User: A lone tyrosine stands among aspartates and glutamates at this site on my target, the immunity protein Imm1 from Pseudonocardiaceae.

Target: MTLVAAVPTFRDGVPGGETVDVTNDEDVTRLVELLAQPWADTGSIQTDDAVLDVHVHDRWGYLLYSGEGGYLVTDGDPDSPAVPSEVGFPAGSGLPVERITGALREFVRTRRLPSAVQWRDAG

Starting nanobody: QLQLVESGGGLVQAGGSLRLSCTASGSVFRQGWFRQGPGKEREFVAYILVGSGSTYYADSVKGRFTISRDNAKNTLYLQMNSLKSEDTAVYYCAATAKGGGGRRVWGKGTRVTVSS

Backbone model:
Amino acid sequence: MTLVAAVPTFRDGVPGGETVDVTNDEDVTRLVELLAQPWADTGSIQTDDAVLDVHVHDRWGYLLYSGEGGYLVTDGDPDSPAVPSEVGFPAGSGLPVERITGALREFVRTRRLPSAVQWRDAG
Amino acid sequence: QLQLVESGGGLVQAGGSLRLSCTASGSVFRQGWFRQGPGKEREFVAYILVGSGSTYYADSVKGRFTISRDNAKNTLYLQMNSLKSEDTAVYYCAATAKGGGGRRVWGKGTRVTVSS
Repeated sequence: MTLVAAVPTFRDGVPGGETVDVTNDEDVTRLVELLAQPWADTGSIQTDDAVLDVHVHDRWGYLLYSGEGGYLVTDGDPDSPAVPSEVGFPAGSGLPVERITGALREFVRTRRLPSAVQWRDAG
Repeated sequence: QLQLVESGGGLVQAGGSLRLSCTASGSVFRQGWFRQGPGKEREFVAYILVGSGSTYYADSVKGRFTISRDNAKNTLYLQMNSLKSEDTAVYYCAATAKGGGGRRVWGKGTRVTVSS
């Protein structure tokens, strides 16, 4: 079963979107590279029972989980900046992007809250 | 442009009930309710995943609030029972659009006031 990531974009003042089929670790790598682009906004991956929102900025990665267990954000590095998007990642919720890449790979494989990172209540 | 229109807020006595509605103008894959009480940060209340129909609730409302969706009308509901003064807030509908790469959209909110 193929998961689809959706990534909002904003290029030269024009809103848009991209989708990425995500089936394996290489697809996750490609997704993270897309999210790292300056014109990409917070992306998401939806399963039957959960949504994982993902933001990448300046080598920081941020995850927001909506599913069994609640509404949770990565409990990250206190030096990580806030992301002032409508998804709302508070300061201190970011991790090195390699860490959230691992968690994304786990989510794609298991379809459940990744154990590779720590979580806290998003609100 | 996805638009969300809330209704159903009002004044109610503690122990009472209200039903909130939120109609989306386009396709969504997640829709939910958040609230902001006086002097507080916005907090999660409940959401539904449109595809599966799975629902999730904040601990503070479990057993008292029920989220549901009429897919034919593209309308989300929040049935709020056994209301407490702590439930006083502006209630916002939020959704993740299927278009625009999953862009997030918020409604303007509907006020719920629970009096003693």

How do they meet?

Reply: All structures and binding effects here are computed, not measured. With each chain numbered sequentially, binder Phe34 and Phe44 rest against that tyrosine, target Tyr71. Binder Arg30 and Arg104 form salt bridges with target Asp53, and binder Arg103 with target Asp41.

User: Would the binder swaps Phe29Tyr and Arg104Gln likely compromise its hold?

Reply: Yes, likely severely. Binder Phe29 lies against target Gln46 and Val51, while Arg104, besides its salt bridge, meets target Glu86, Val87 and the Gly43 backbone. The new design has no reliable pose, and neither swap can be blamed alone.

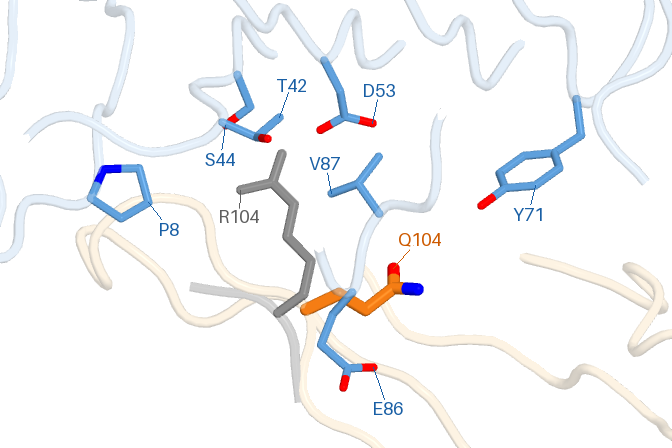
Arg104Gln is laid onto the earlier pose near target Asp53 and Glu86, with the old side chain gray, the new one orange and target residues blue. These views use one predicted model apiece and draw its polar contacts as dashes; a bond that most other predictions lack is treated as absent in the text.

User: Would Ser52His with Arg104His be preferred over the current lead?

Reply: No, the starting design is predicted to bind far better. Binder Ser52 hydrogen-bonds to the backbone of target Asp48. Histidine is bulkier than serine and, unlike arginine, mostly neutral; either difference could explain why no clear pose emerges.

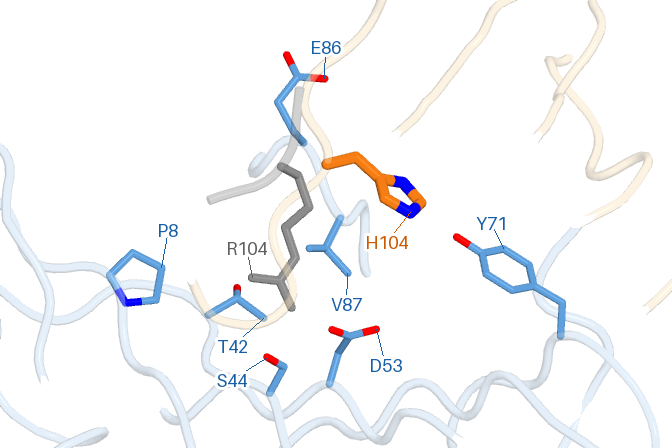
Arg104His is overlaid on the earlier pose near target Asp53 and Glu86.

User: Does binding get worse or better with Phe29Asn and Arg104Lys?

Reply: Much worse, most likely, with no dependable pose. Lysine keeps the charge but lacks arginine's branched hydrogen-bonding tip, while asparagine removes the ring against target Val51. Their effects cannot be separated.

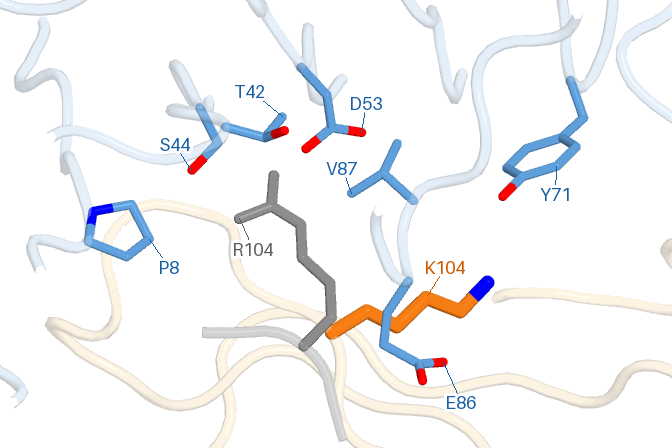
Arg104Lys is overlaid on the earlier pose near target Asp53 and Val87.

User: Is Lys98Leu tolerated without loss of affinity?

Reply: Yes, and predicted affinity even improves greatly, making this the current lead. Binder Lys98 has no steady contact; leucine grazes target Gln46, and binder Tyr56 gains contact with target Gly69. These small changes hardly explain so large a gain.

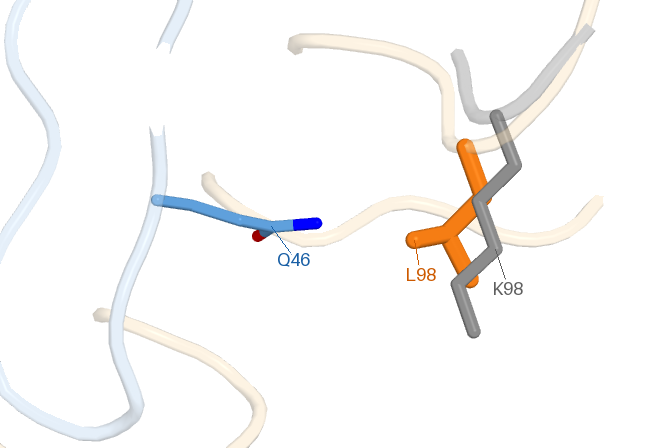
Lys98Leu is shown beside target Gln46.

User: If we introduce Tyr47Arg and Gly51Asp, should we expect improvement?

Reply: No, expect a steep decline and an uncertain pose. Binder Tyr47 nestles against target Ser66 and Tyr71 and hydrogen-bonds to the target backbone at Gly67 and Gly70. Arginine may fit poorly there, and aspartate may repel target Asp48, which binder Gly51 skims.

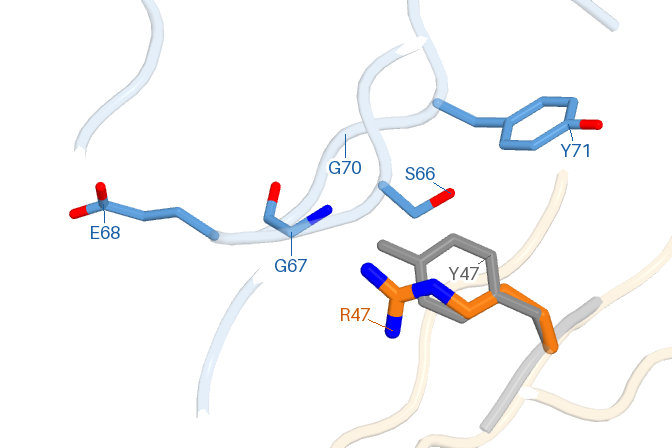
Tyr47Arg is overlaid on the earlier pose near target Ser66 and Tyr71.

User: Suppose Phe29Tyr alone is present. Does this become a poorer binder?

Reply: Yes, a far poorer one in the prediction, without a settled pose. The only addition is a hydroxyl, which may be awkward to accommodate where the ring meets target Gln46 and Val51.

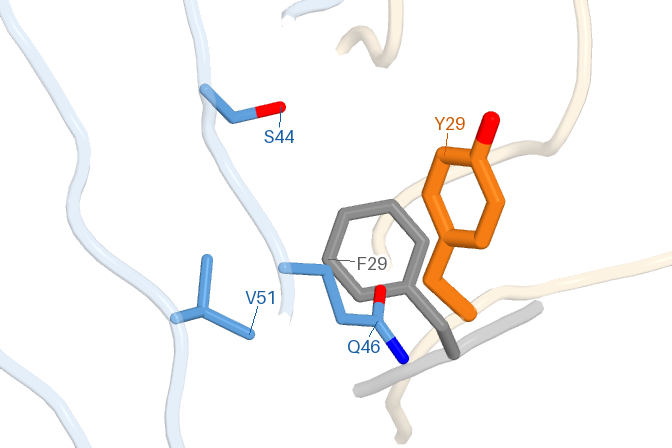
Phe29Tyr is shown with target Ser44, Gln46 and Val51.

User: Would Gln31Met with Gly100Ala likely compromise the hold?

Reply: Unlikely; it probably tightens, and both swaps join the current lead. Binder position 31 has no steady contact either way. Ala100 brushes target Gly17 as well as Pro8 and Gly16, which glycine already reaches. Neither swap earns sole credit, and the gain comes despite binder Arg104 losing its salt bridge to target Asp53.

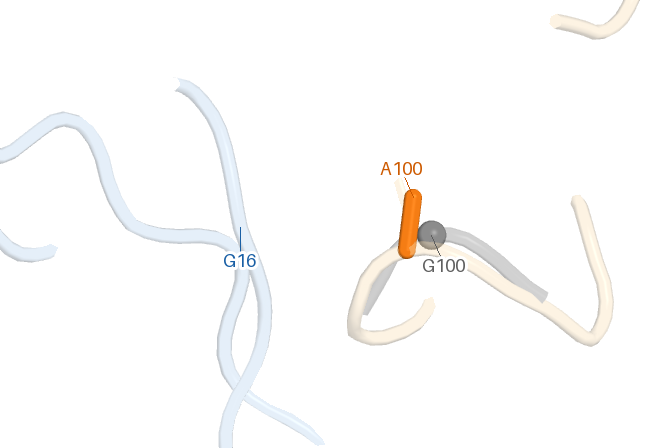
Gly100Ala is shown beside target Gly16.

User: Would the Gly99Asp design be preferred over the current lead?

Reply: No; neither is predicted to bind better, so glycine stays. Neither residue steadily touches the target, and binder Ser52 loses contact with target Asp49 at no evident cost.

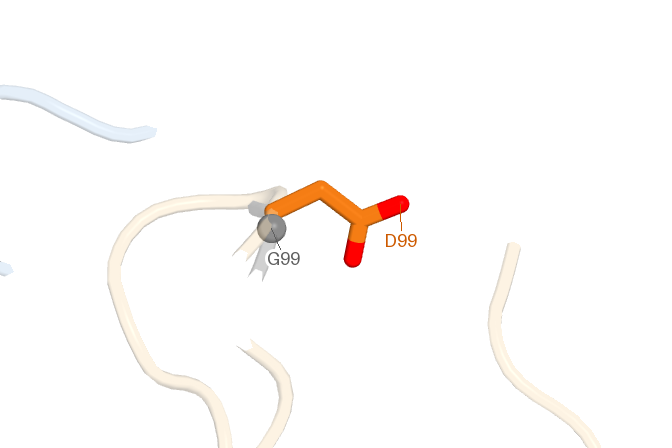
Gly99Asp is shown with no target residue close enough to draw.

User: Does binding get worse or better with Ala100Ser and Arg104Val?

Reply: Far worse, most likely, with no trustworthy pose. Both binder positions make only glancing contacts in the current lead, Arg104 with target Leu64, Tyr71 and Val87. Those explain little, though removing arginine near an acidic surface may contribute.

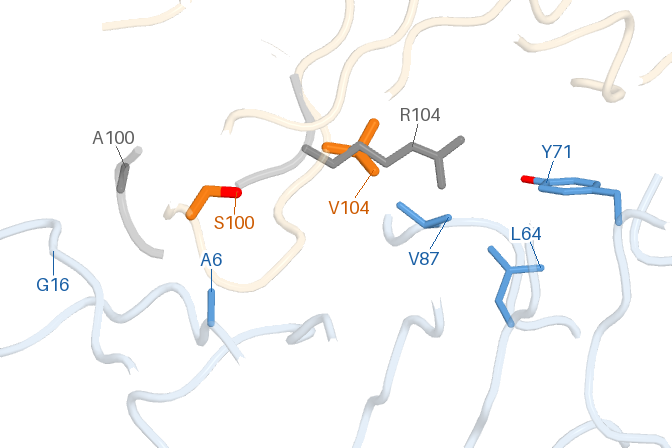
Arg104Val and Ala100Ser are overlaid on the earlier pose near target Gly16, Tyr71 and Val87.

User: Is Ala97Asp tolerated without loss of affinity?

Reply: No, predicted affinity drops. Neither residue has a steady target contact, and binder Trp106 even gains a hydrogen bond to the backbone of target Glu86. The contacts leave this decline unexplained.

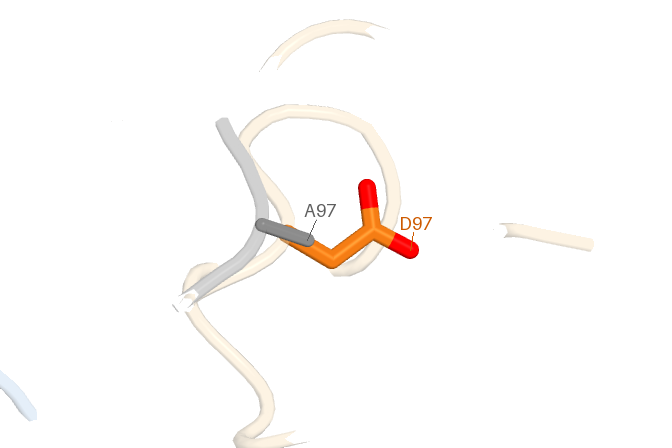
Ala97Asp is shown with no target residue close enough to draw.

User: If we introduce Tyr56Leu, should we expect improvement?

Reply: No, expect a large decline. Binder Tyr56 covers target Gly69, Gly70 and Tyr71; leucine misses Gly69. Binder Tyr47 also loses its bond to target Gly70, and binder Ser52 its contact with target Asp49. Regained links from binder Phe44 and Arg104 to target Gly123 and Asp53 do not compensate. A flat ring probably suits this glycine-rich surface better.

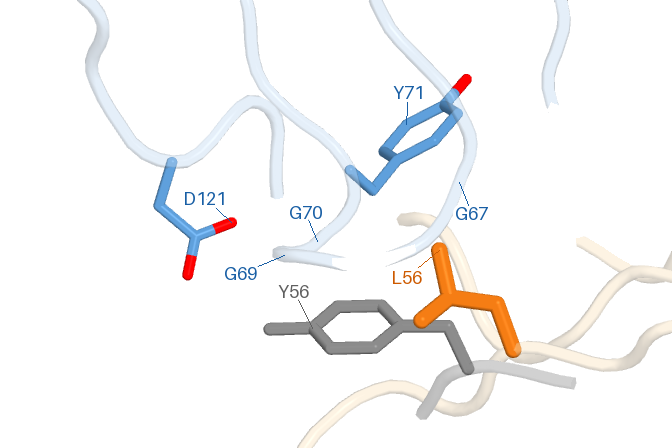
Tyr56Leu is shown with target Gly69, Gly70 and Tyr71.

User: Suppose Tyr47Asn and Ala100Ser are present. Is this a poorer binder?

Reply: Yes, a much poorer one is expected, and its placement is unclear. Asparagine seems too short to replace tyrosine's packing and backbone hydrogen bonds, though the serine may share the blame.

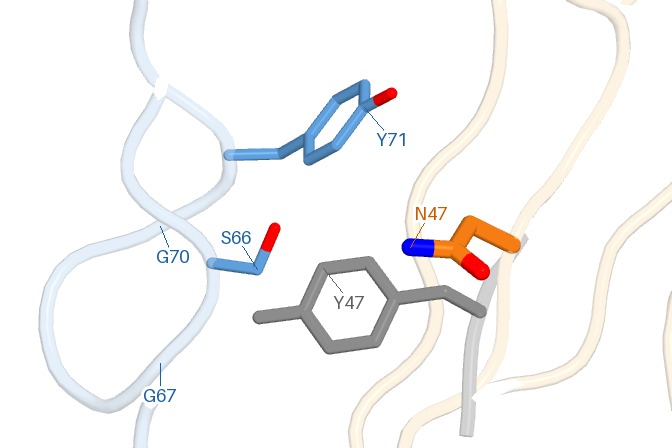
Tyr47Asn is shown with target Ser66, Gly67, Gly70 and Tyr71.

User: Would Thr96Asp likely compromise the hold?

Reply: Unlikely; the hold probably tightens, and this design becomes the current lead. Neither residue steadily contacts the target, but binder Arg104 now leans on target Glu86, whose backbone gains a hydrogen bond from binder Trp106. Aspartate may act indirectly by positioning the binder's loop.

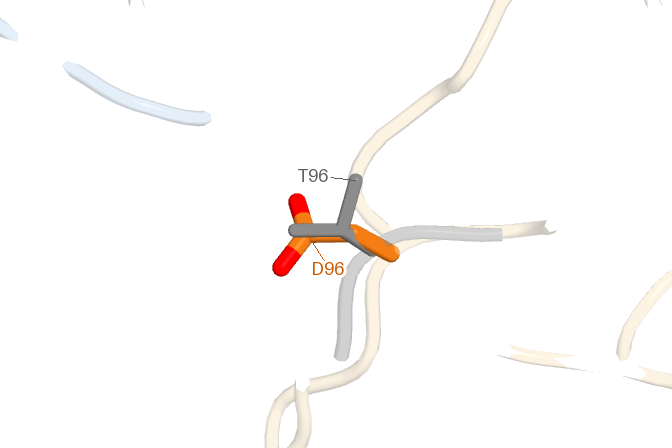
Thr96Asp is shown with no target residue close enough to draw.

User: Would Leu49Lys be preferred over the current lead?

Reply: No, the current lead is predicted to bind far better. Binder Leu49 sits against target Asp49 and Ala50, whereas lysine yields no convincing pose. Nonpolar packing apparently matters more here than offering the aspartates a positive charge.

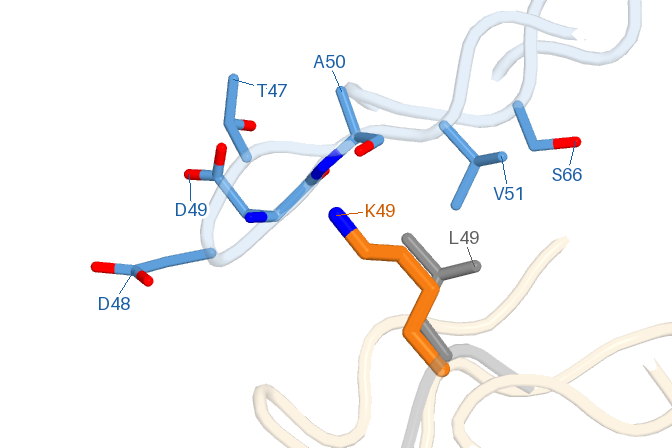
Leu49Lys is overlaid on the earlier pose near target Asp48, Asp49 and Ala50.

User: Does binding get worse or better with Arg104Phe?

Reply: Much worse, most likely, and this time the swap at 104 stands alone. Arginine lies against target Glu86; phenylalanine gives no reliable pose, suggesting that bulk cannot replace a charged, hydrogen-bonding group.

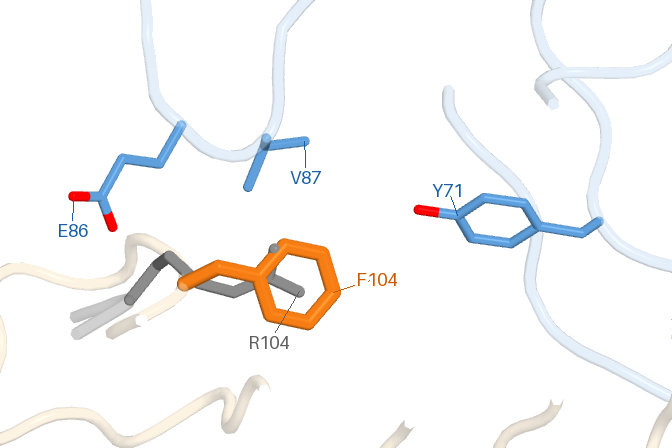
Arg104Phe is shown with target Tyr71, Glu86 and Val87.

User: Is Arg104Ser tolerated without loss of affinity?

Reply: No, predicted affinity falls sharply and the pose is unresolved. Serine is polar, but presumably lacks the reach and charge that suit target Glu86.

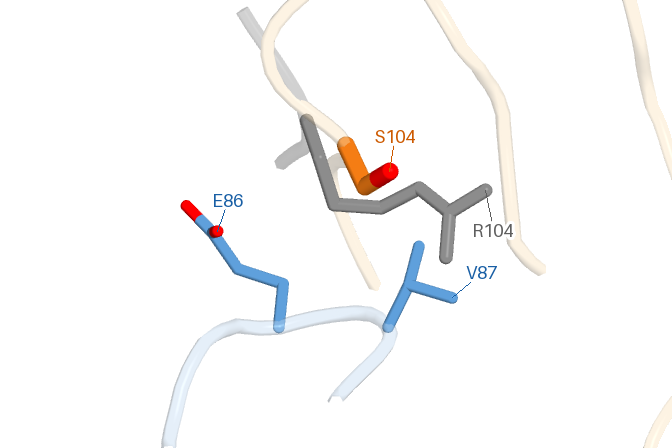
Arg104Ser is shown with target Glu86 and Val87.

User: If we introduce Ser52Asn, should we expect improvement?

Reply: No, expect no meaningful change, so serine stays. Binder Ser52 touches target Asp49 and shares a backbone hydrogen bond with target Asp48. Asparagine instead hydrogen-bonds to Asp49, apparently an even trade.

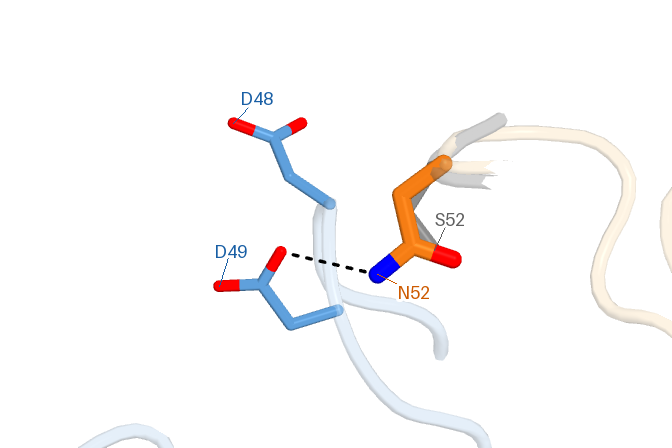
Ser52Asn is shown with target Asp48 and Asp49.

User: Suppose Phe29Tyr is present in the current lead. Does it become a poorer binder?

Reply: Yes, a poorer one by prediction. Here the ring keeps its contacts with target Gln46 and Val51, and the tyrosine adds a hydrogen bond to target Ser44. That bond may not repay the cost of stripping water from the hydroxyl.

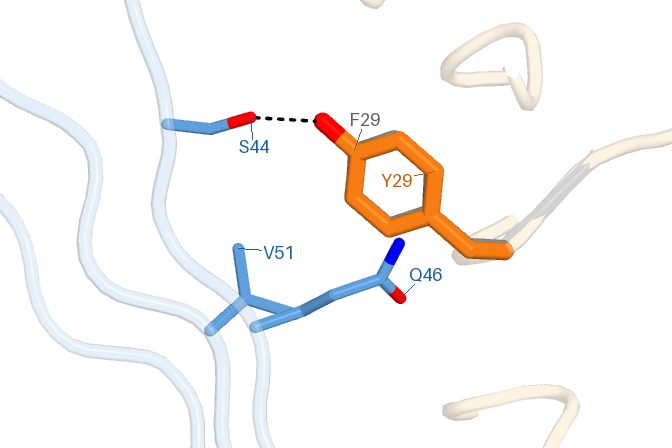
Phe29Tyr is shown with target Ser44, Gln46 and Val51.

User: Would Tyr56Val likely compromise the hold?

Reply: Yes, likely severely, leaving no dependable pose. Like leucine, branched valine probably cannot cover target Gly69, Gly70 and Tyr71 as the ring does.

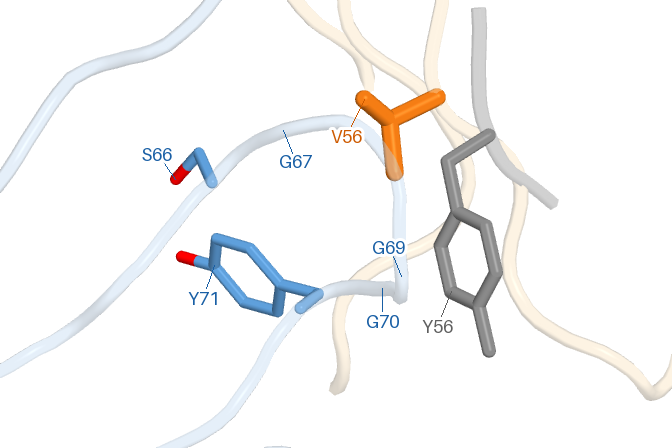
Tyr56Val is shown with target Gly69, Gly70 and Tyr71.

User: Which design is best overall?

Reply: The one carrying Gln31Met, Thr96Asp, Lys98Leu and Gly100Ala, which has a confident modelled interface and is predicted to bind far better than the start.

Final design: QLQLVESGGGLVQAGGSLRLSCTASGSVFRMGWFRQGPGKEREFVAYILVGSGSTYYADSVKGRFTISRDNAKNTLYLQMNSLKSEDTAVYYCAADALGAGGRRVWGKGTRVTVSS

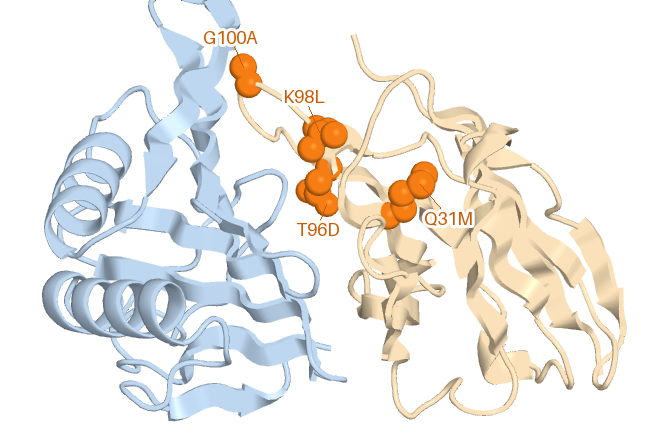
The final complex shows the target in pale blue and the binder in pale orange, with changed side chains as orange spheres.

User: What does this target want from a binder?

Reply: The predictions favor aromatic and nonpolar packing: binder Phe29 against target Gln46 and Val51, binder Leu49 against target Asp49 and Ala50, and binder Tyr47 and Tyr56 around target Tyr71, although Tyr47 is only changed in paired swaps. They also favor binder Arg104 beside target Glu86. Binder Arg30, Phe44, Arg103 and Trp106 help carry the modelled interface, but no swap tests them. Position 52 accepts serine or asparagine.

The predictions disfavor a hydroxyl on the ring at binder position 29, lysine at 49, branched aliphatic residues at 56, and replacing Arg104. The predicted gains come from positions with little or no direct contact, where placement still matters: aspartate helps at 96, hurts at 97 and changes little at 99.